Residue swaps in a nanobody against a Streptomyces SsgA family regulator

The target is an SsgA family sporulation/cell division regulator from Streptomyces.

Target sequence: MRSLSLTIHTIPEPKIRVPLKAEFHYAVADPLTVLVELRASPSDVVSWVISRDLLFDGTTEPSGLGDVRLWPSGSGTRRVMYMKLEAHGTSCLLEMDPEPLEKWLLETFALVHPGTELCDVDWHAVTAGLMSD

Starting nanobody, numbered sequentially like the target: QVQLVESGGGLVQPGGSLRLSCAASGFTFSRSIMSWVRQAPGEGFEWVSSILRRGLIFDGDSAKGRFTTSRDDAKNTLYLQMSNLQPEDTGVYYCATLRAIDAGLYRYSWGQGTQVTVSS

The two are predicted to dock like this:
């Protein structure tokens, strides 16, 4: 497992930024996704499973699907990434430095190259269930 | 519906070249990971290469130095330029994509493949 720990900010209102700890976990056994743990306090932890490629795209361009939206803002040393998470009728806006995340994601791509998992998929199960749409 | 249609395969002599194409439809091609995968007769699948958005490319060992993967997002087309082909490159070449359908959920799609035969 490879992990990255960042201090990021939640933005509950336009003029308020509250620090929290974000931990990103990547395991070769689950090569397509990143476990994101958001810790506001020692006992207040929220977990999200987010696509590796959606996170990576979000460091440079608008990205995301469903309950997760990502987009960069600013330039140069003021470049930030926003992440909007929606759950149970509420939403959370996060602001973070995209550069350490982008670098860490590239390390995960070197660990498991995107697409190599296609050779390990049980093709009959995938064809029967996942290609009908 | 997602459709991937490979073309450009054929018979070529050792040392020869081929350019494979994959026409894609039914999804946002420009935001998708696109891959080439091959299967030699009687063998399992071998990953050849992948290309992400912005042109970031990952090559398998068999592709390094001989194959070039590219994409044309305006034409929704994936390419594989193969050079210095050898008999061990013989097989069916598949275009594949791995699409996110939710924040942490993926769907796989494969084409029907195009035959490449390298023989004197």
């Amino acid at each position: 497992m490879r992990s990255l720990s960042l201090t990021i900010h939640t933005i509950p209102e336009p003029k308020i930024r509250v620090p929290l700890k974000a931990e990103f976990h990547y395991a070769v056994a689950d090569p397509l996704t990143v476990l994101v743990e958001l810790r506001a306090s020692p006992s207040d932890v929220v977990s999200w499973v987010i696509s590796r490629d959606l996170l990576f795209d979000g460091t440079t361009e608008p990205s995301g699907l469903g309950d997760v939206r990502l987009w960069p803002s600013g330039s140069g040393t003021r470049r930030v990434m926003y992440m909007k998470l929606e759950a149970h009728g509420t939403s959370c806006l996060l602001e973070m430095d995209p550069e350490p995340l982008e670098k860490w994601l590239l390390e995960t791509f070197a660990l498991v190259h995107p697409g190599t998992e296609l050779c390990d998929v049980d093709w009959h199960a995938v064809t029967a269930g996942l290609m009908s749409d | 519906q997602v459709q991937l249609v490979e073309s450009g395969g054929g018979l070529v002599q050792p040392g020869g070249s081929l350019r494979l194409s994959c026409a894609a439809s039914g999804f946002t091609f420009s935001r998708s990971i696109m891959s080439w995968v091959r299967q030699a007769p009687g063998e399992g699948f071998e990953w050849v290469s992948s290309i992400l958005r912005r042109g970031l490319i990952f090559d398998g060992d068999s592709a390094k130095g001989r194959f070039t993967t590219s994409r044309d997002d305006a034409k929704n087309t994936l390419y594989l330029q193969m050079s210095n082909l050898q008999p061990e490159d013989t097989g069916v070449y598949y275009c594949a994509t791995l699409r996110a359908i939710d924040a942490g959920l993926y769907r796989y799609s494969w084409g029907q493949g195009t035959q490449v035969t390298v023989s004197s």

All structures and outcomes here are computed, not measured.

Trial 1. Arg54Lys/Arg107Gly in the binder is predicted to weaken binding. Arg54 in CDR2 lies against target Phe56 and Thr60, while Arg107 in CDR3 forms a salt bridge with target Asp133. Lysine keeps the charge, whereas glycine gives it up and may loosen the loop. The variant cannot be placed reliably, and neither swap can be singled out.

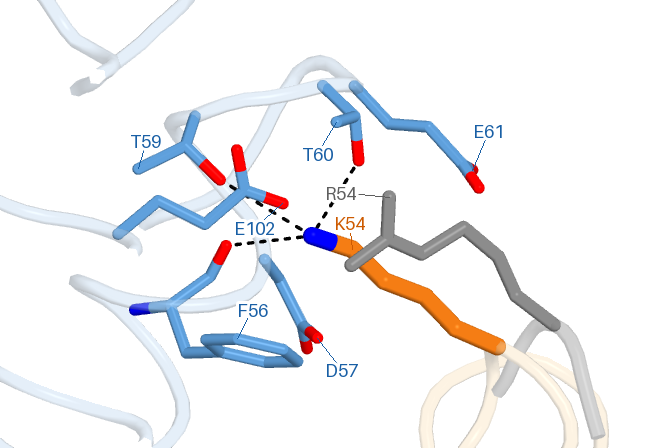
Arg54Lys, with the old side chain gray, the new one orange, and target residues including Phe56, Thr60 and Glu102 blue. In every panel, a dashed line is a polar contact in that particular model; the description keeps to bonds found in a majority of the models.

Trial 2. Binding-wise, the Tyr106Gln variant is modelled as impaired. This CDR3 tyrosine rests against target Leu32, Ser51 and Asp53, hydrogen bonding to the latter two and to the Leu32 backbone. No dependable pose emerges, but glutamine probably cannot replace the ring's packing, despite being able to hydrogen bond.

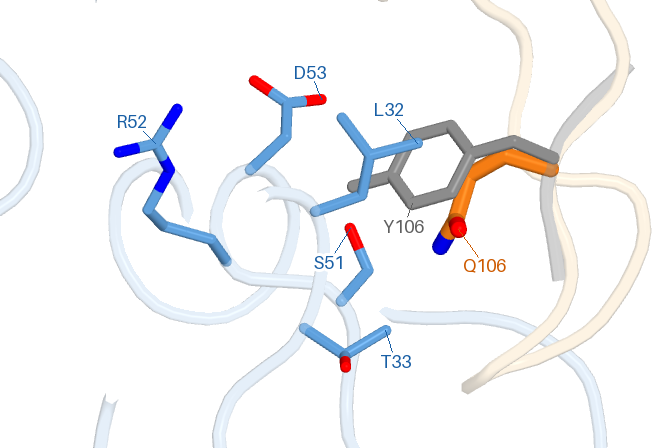
Tyr106Gln beside target Leu32, Ser51 and Asp53.

Trial 3. With Ile101Thr in place, predicted binding is weaker than for the working design, still the starting sequence. Ile101 in CDR3 only grazes target Leu65, and the variant's placement is uncertain, so the contacts do not explain the loss.

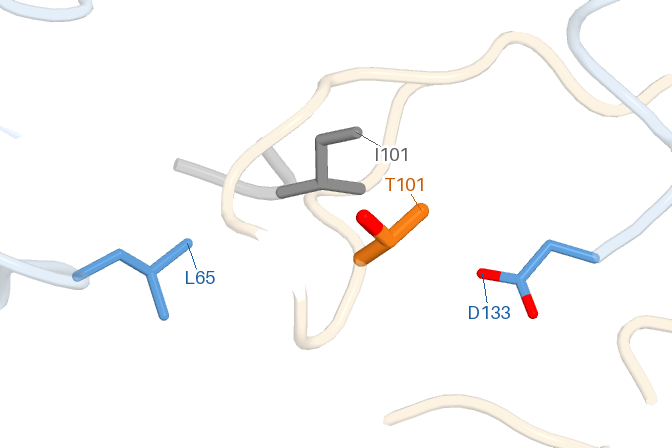
Ile101Thr laid onto the earlier design's pose, near target Leu65 and Asp133.

Trial 4. The CDR2 and CDR3 combination Ser50Leu/Tyr106Thr/Arg107Gln is predicted to weaken binding greatly, leaving no reliable pose. Leucine lacks the hydroxyl suited to Ser50's hydrogen bond with the target Pro114 backbone, threonine lacks Tyr106's reach, and glutamine cannot form a salt bridge with target Asp133. Any of these could contribute.

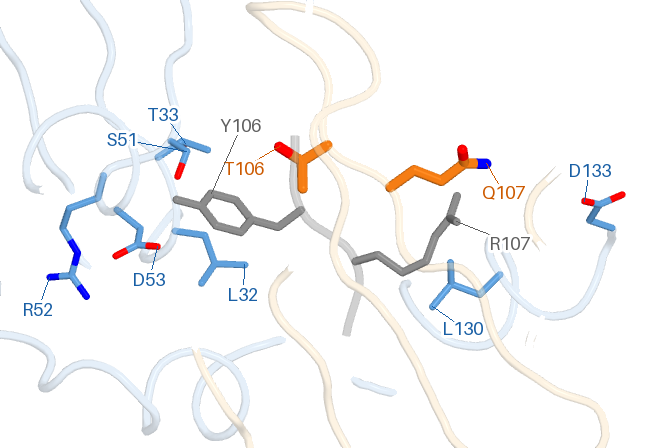
Tyr106Thr/Arg107Gln with target Leu32, Ser51, Asp53 and Asp133.

Trial 5. The Ala96Thr variant has impaired binding in the model. Ala96, at the base of CDR3, makes only glancing contact with target Leu118. A branched side chain may crowd this spot, though without a trustworthy pose that remains a guess.

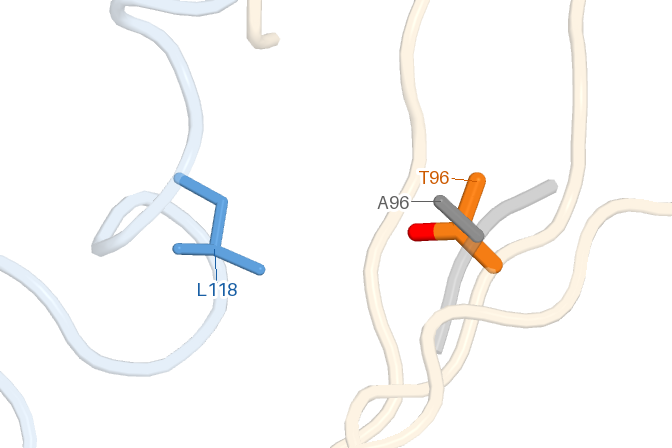
Ala96Thr next to target Leu118.

Trial 6. With Ala103Asn/Tyr108Leu in CDR3, predicted binding is stronger, and this becomes the working design. Ala103 pairs backbone to backbone with target Ser51 and touches target Val68. Asparagine keeps the Val68 contact and hydrogen bonds to target Ser51 and the backbones of Val49 and Ser51, as suits an amide beside a strand. Binder position 108 shifts from target Glu117, Leu118 and Val121 to the nonpolar Trp123 and Val126, while binder Leu98 picks up Glu117 and Leu118. Either swap could account for the gain.

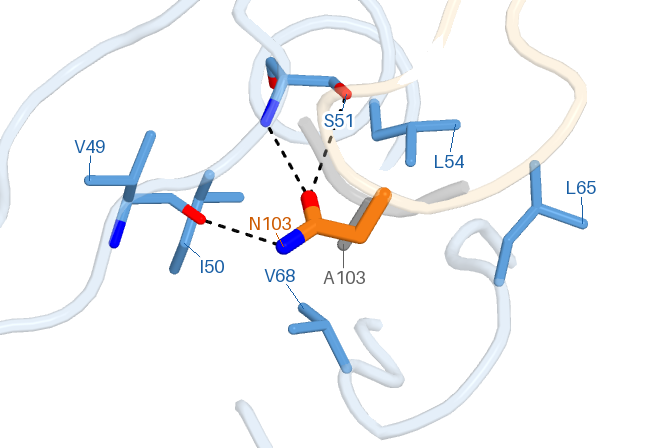
Ala103Asn alongside target Val49, Ser51 and Val68.

Trial 7. The CDR3 swap Ala100Leu weakens computed binding. Alanine only brushes target Asp53 and Leu65, while leucine settles against target Leu54 and Leu65. However, binder Tyr106 loses its hydrogen bond to target Ser51, and framework Val37 leaves target Trp123. The added packing may not repay those losses in this setting.

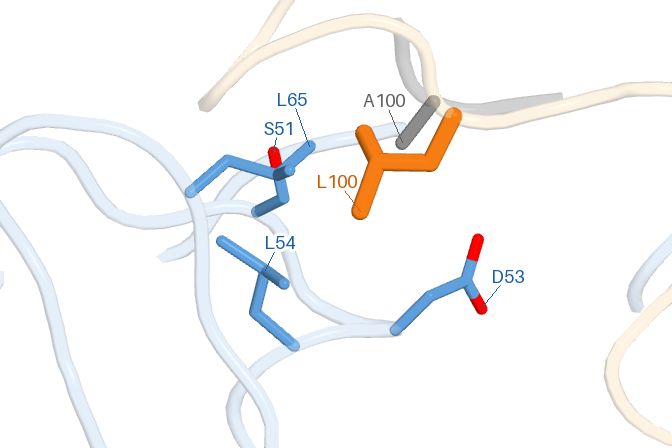
Ala100Leu among target Asp53, Leu54 and Leu65.

Trial 8. Binding-wise, the Ile33Thr/Phe58Tyr/Asp102Ser variant is predicted to be essentially unchanged, and it is not kept. Thr33 in CDR1 retains little of isoleucine's contact with target Pro114. Tyr58 in CDR2 covers target Phe109, His113 and Pro114 just as phenylalanine does, suggesting that either ring fits. In CDR3, position 102 only skims target Leu65 before and after.

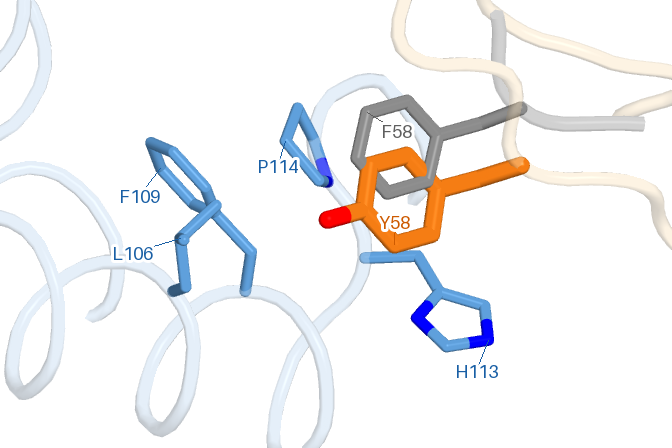
Phe58Tyr with target Phe109, His113 and Pro114.

Trial 9. With Leu56Ile/Tyr106Leu in place, binding is expected to be far weaker than for the working design, and no convincing pose is found. Leu56 in CDR2 touches target Phe56, a fit that isoleucine's different branching could disturb. Leucine at binder position 106 offers neither an aromatic ring nor a polar group for target Ser51 and Asp53. That echoes trial 2, although the swaps are not separated here.

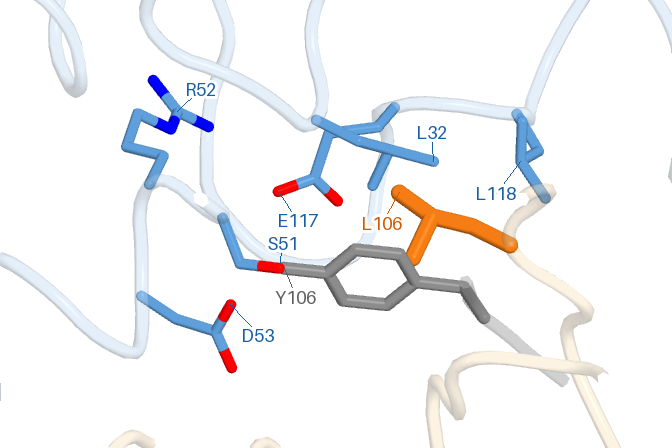
Tyr106Leu laid onto the earlier design's pose, near target Leu32, Ser51 and Asp53.

Trial 10. The CDR2 swap Leu52Met is predicted to strengthen binding and joins the working design. Leucine contacts target Phe109 and Pro114, and methionine keeps both while also reaching target Phe56. Its longer, flexible side chain probably fills this nonpolar patch more fully.

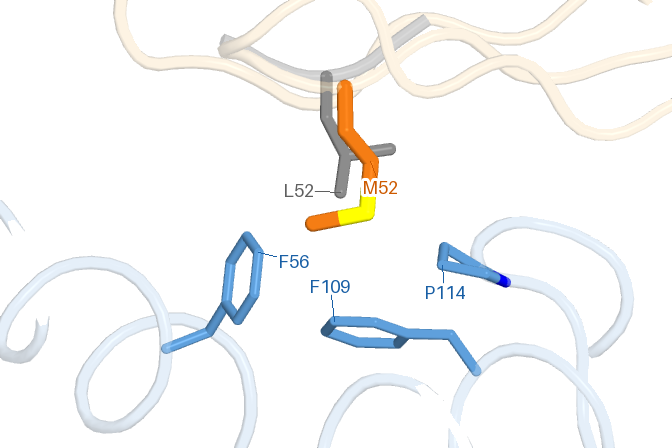
Leu52Met facing target Phe56, Phe109 and Pro114.

Trial 11. For the Gly104Leu variant, modelled binding is impaired. The CDR3 glycine makes a backbone hydrogen bond to target Ser51, which leucine trades for packing against target Thr33 and Val49. Binder Leu98 also loses target Leu32, and binder Leu108 loses target Leu118, suggesting that the bulk shifts the loop.

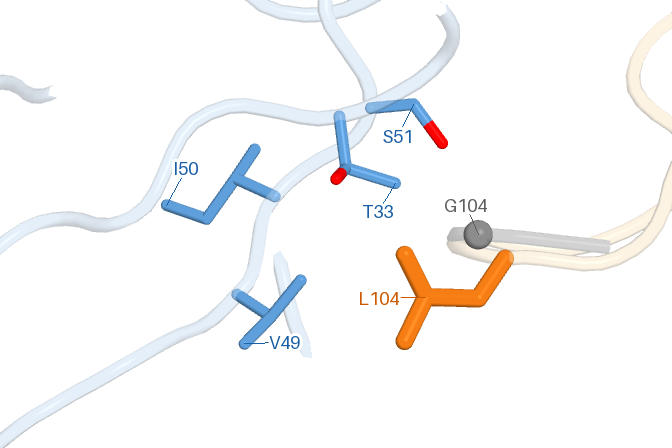
Gly104Leu beside target Thr33, Val49 and Ser51.

Trial 12. With Arg99Ala/Ser109Ala in CDR3, predicted binding is much weaker than for the working design. Alanine removes the Ser109 hydroxyl, the likely source of its hydrogen bond to target Asp133. Arg99 has no consistent target partner but might support the loop's shape. The variant has no reliable pose, and the contacts hardly explain so large a drop.

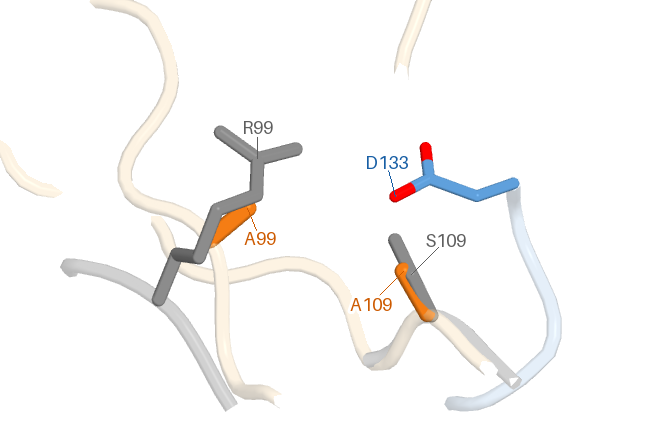
Arg99Ala/Ser109Ala laid onto the earlier design's pose, with target Asp133.

Trial 13. The CDR1 and CDR3 combination Ile33Thr/Ala100Leu/Gly104Leu greatly strengthens predicted binding and is carried forward. Thr33 eases away from target Pro114, while Leu100 turns alanine's faint contact into packing against target Asp53 and Leu54. Leu104 meets target Val49, this time keeping the backbone hydrogen bond to target Ser51. Nearby, binder Asp102 gains packing and a hydrogen bond with target Leu65, and binder Asn103 reaches target Leu54, although binder Tyr106 loses its bond to Ser51. Each leucine loses when tried alone, and Thr33 appears earlier in a neutral trial, so the swaps probably depend on one another to seat the loop.

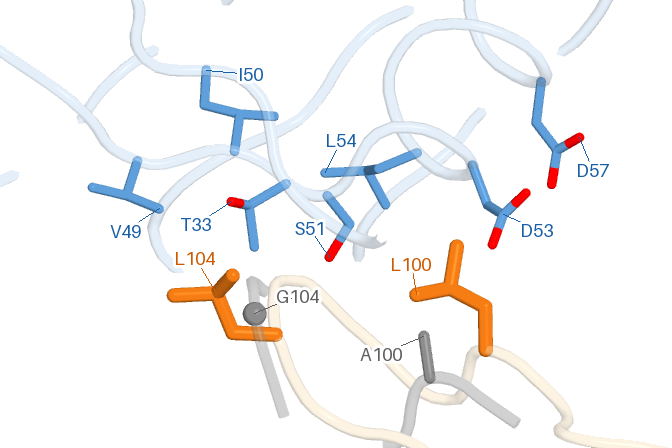
Ala100Leu/Gly104Leu with target Val49, Ser51, Asp53 and Leu54.

Trial 14. Binding-wise, the Asp102Ser/Arg107Glu variant is computed to be impaired. Asp102 now hydrogen bonds to the backbones of target Leu65 and Gly66, whereas serine scarcely reaches the surface. That could make the swap costlier than in trial 8, where aspartate has little contact to lose. Glu107 also forfeits the salt bridge to target Asp133, so the cause is not isolated.

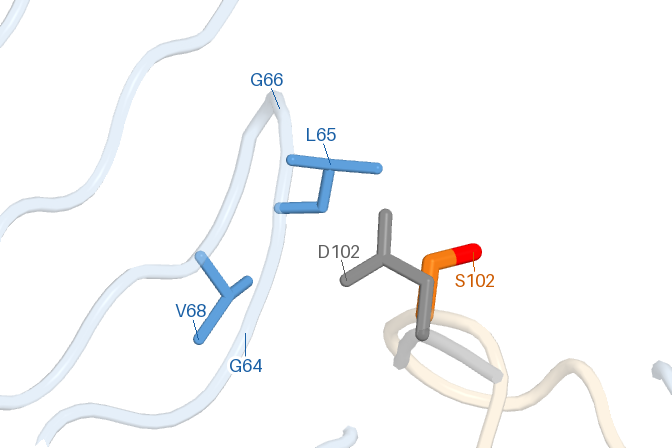
Asp102Ser near target Gly64, Leu65 and Gly66.

Trial 15. With Arg99Gln/Tyr106Trp/Arg107Glu in place, predicted binding is about the same as for the working design, which stays. Position 99 has no stable target contact either way. Tryptophan preserves tyrosine's contact with target Leu32 and hydrogen bond to target Asp53, plausibly because it too combines a ring with a donor, and adds packing against target Ser51. Glu107 again loses the salt bridge, which is therefore either dispensable or compensated here.

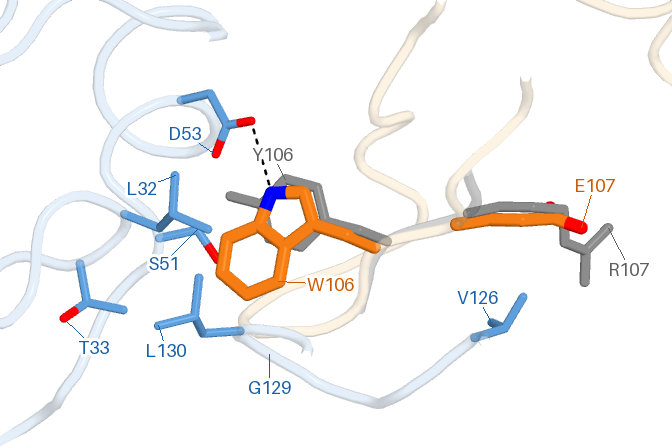
Tyr106Trp/Arg107Glu with target Leu32, Ser51, Asp53 and Leu130.

Trial 16. The double swap Phe58Ala/Tyr106Val is predicted to weaken binding severely, and the variant finds no dependable pose. Alanine removes the ring covering target Phe109, His113 and Pro114, while valine's side chain cannot hydrogen bond to target Asp53. Both losses may matter.

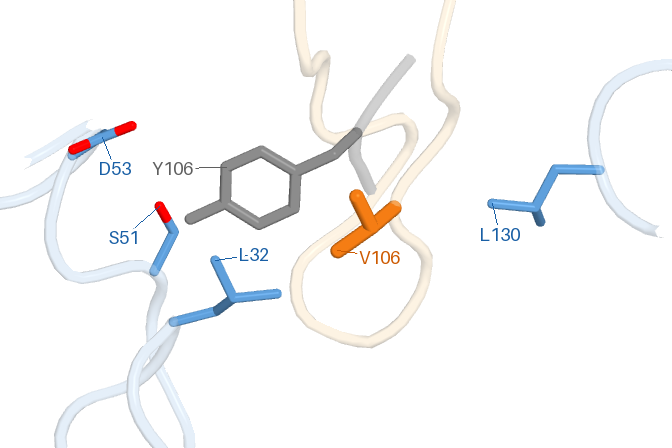
Tyr106Val beside target Leu32, Ser51 and Asp53.

Trial 17. The Met52Asp variant is heavily impaired in modelled binding. Its placement is uncertain, but the swap would put a short, charged side chain where methionine meets target Phe56, Phe109 and Pro114. Lost packing and the cost of burying a carboxylate are the likely reasons.

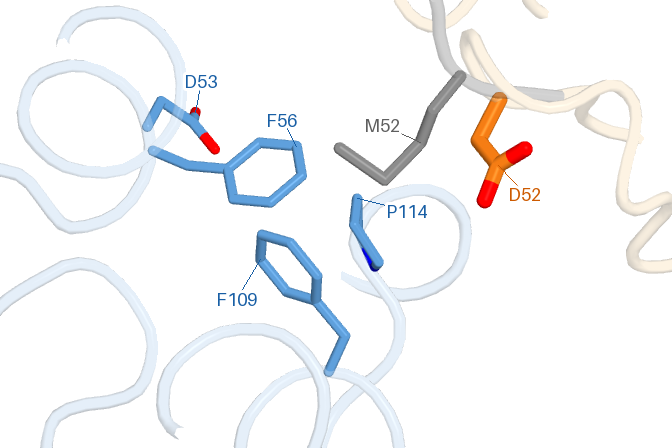
Met52Asp with target Asp53, Phe56, Phe109 and Pro114.

The best design comes from trial 13 and is predicted to bind far better than the start. It carries Ile33Thr/Leu52Met/Ala100Leu/Ala103Asn/Gly104Leu/Tyr108Leu.

Final sequence: QVQLVESGGGLVQPGGSLRLSCAASGFTFSRSTMSWVRQAPGEGFEWVSSIMRRGLIFDGDSAKGRFTTSRDDAKNTLYLQMSNLQPEDTGVYYCATLRLIDNLLYRLSWGQGTQVTVSS

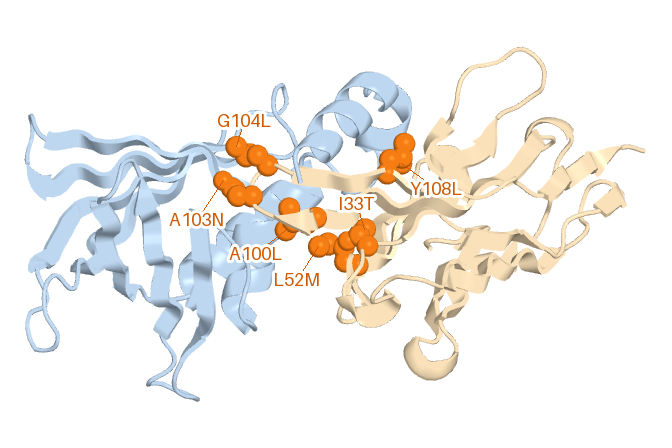
The final complex, with the target pale blue, the binder pale orange and side chains that differ from the start as orange spheres.

In the binder's CDR2, the predictions favor nonpolar coverage of target Phe56, Phe109 and Pro114, with methionine at 52 and probably an aromatic ring at 58. Around these, binder Arg31, Arg53 and Arg54 pair with acidic target residues, and framework Val37 and Trp47 add packing, though none of these is tested alone.

In CDR3, they favor an aromatic hydrogen bond donor at 106, tyrosine or apparently tryptophan, facing target Leu32 and Asp53. Short polar side chains, Asp102 and Asn103, engage the target's backbone, and Leu108 is favored in company with Asn103. Leucines at 100 and 104 are favored as a set with Thr33, so a swap that loses alone can be worth retrying in combination. The predictions argue against a negative charge at 52, nonaromatic residues at 106, threonine at 96 or 101, and trimming both 99 and 109 to alanine. They also discourage added bulk that costs position 104 its backbone hydrogen bond to target Ser51.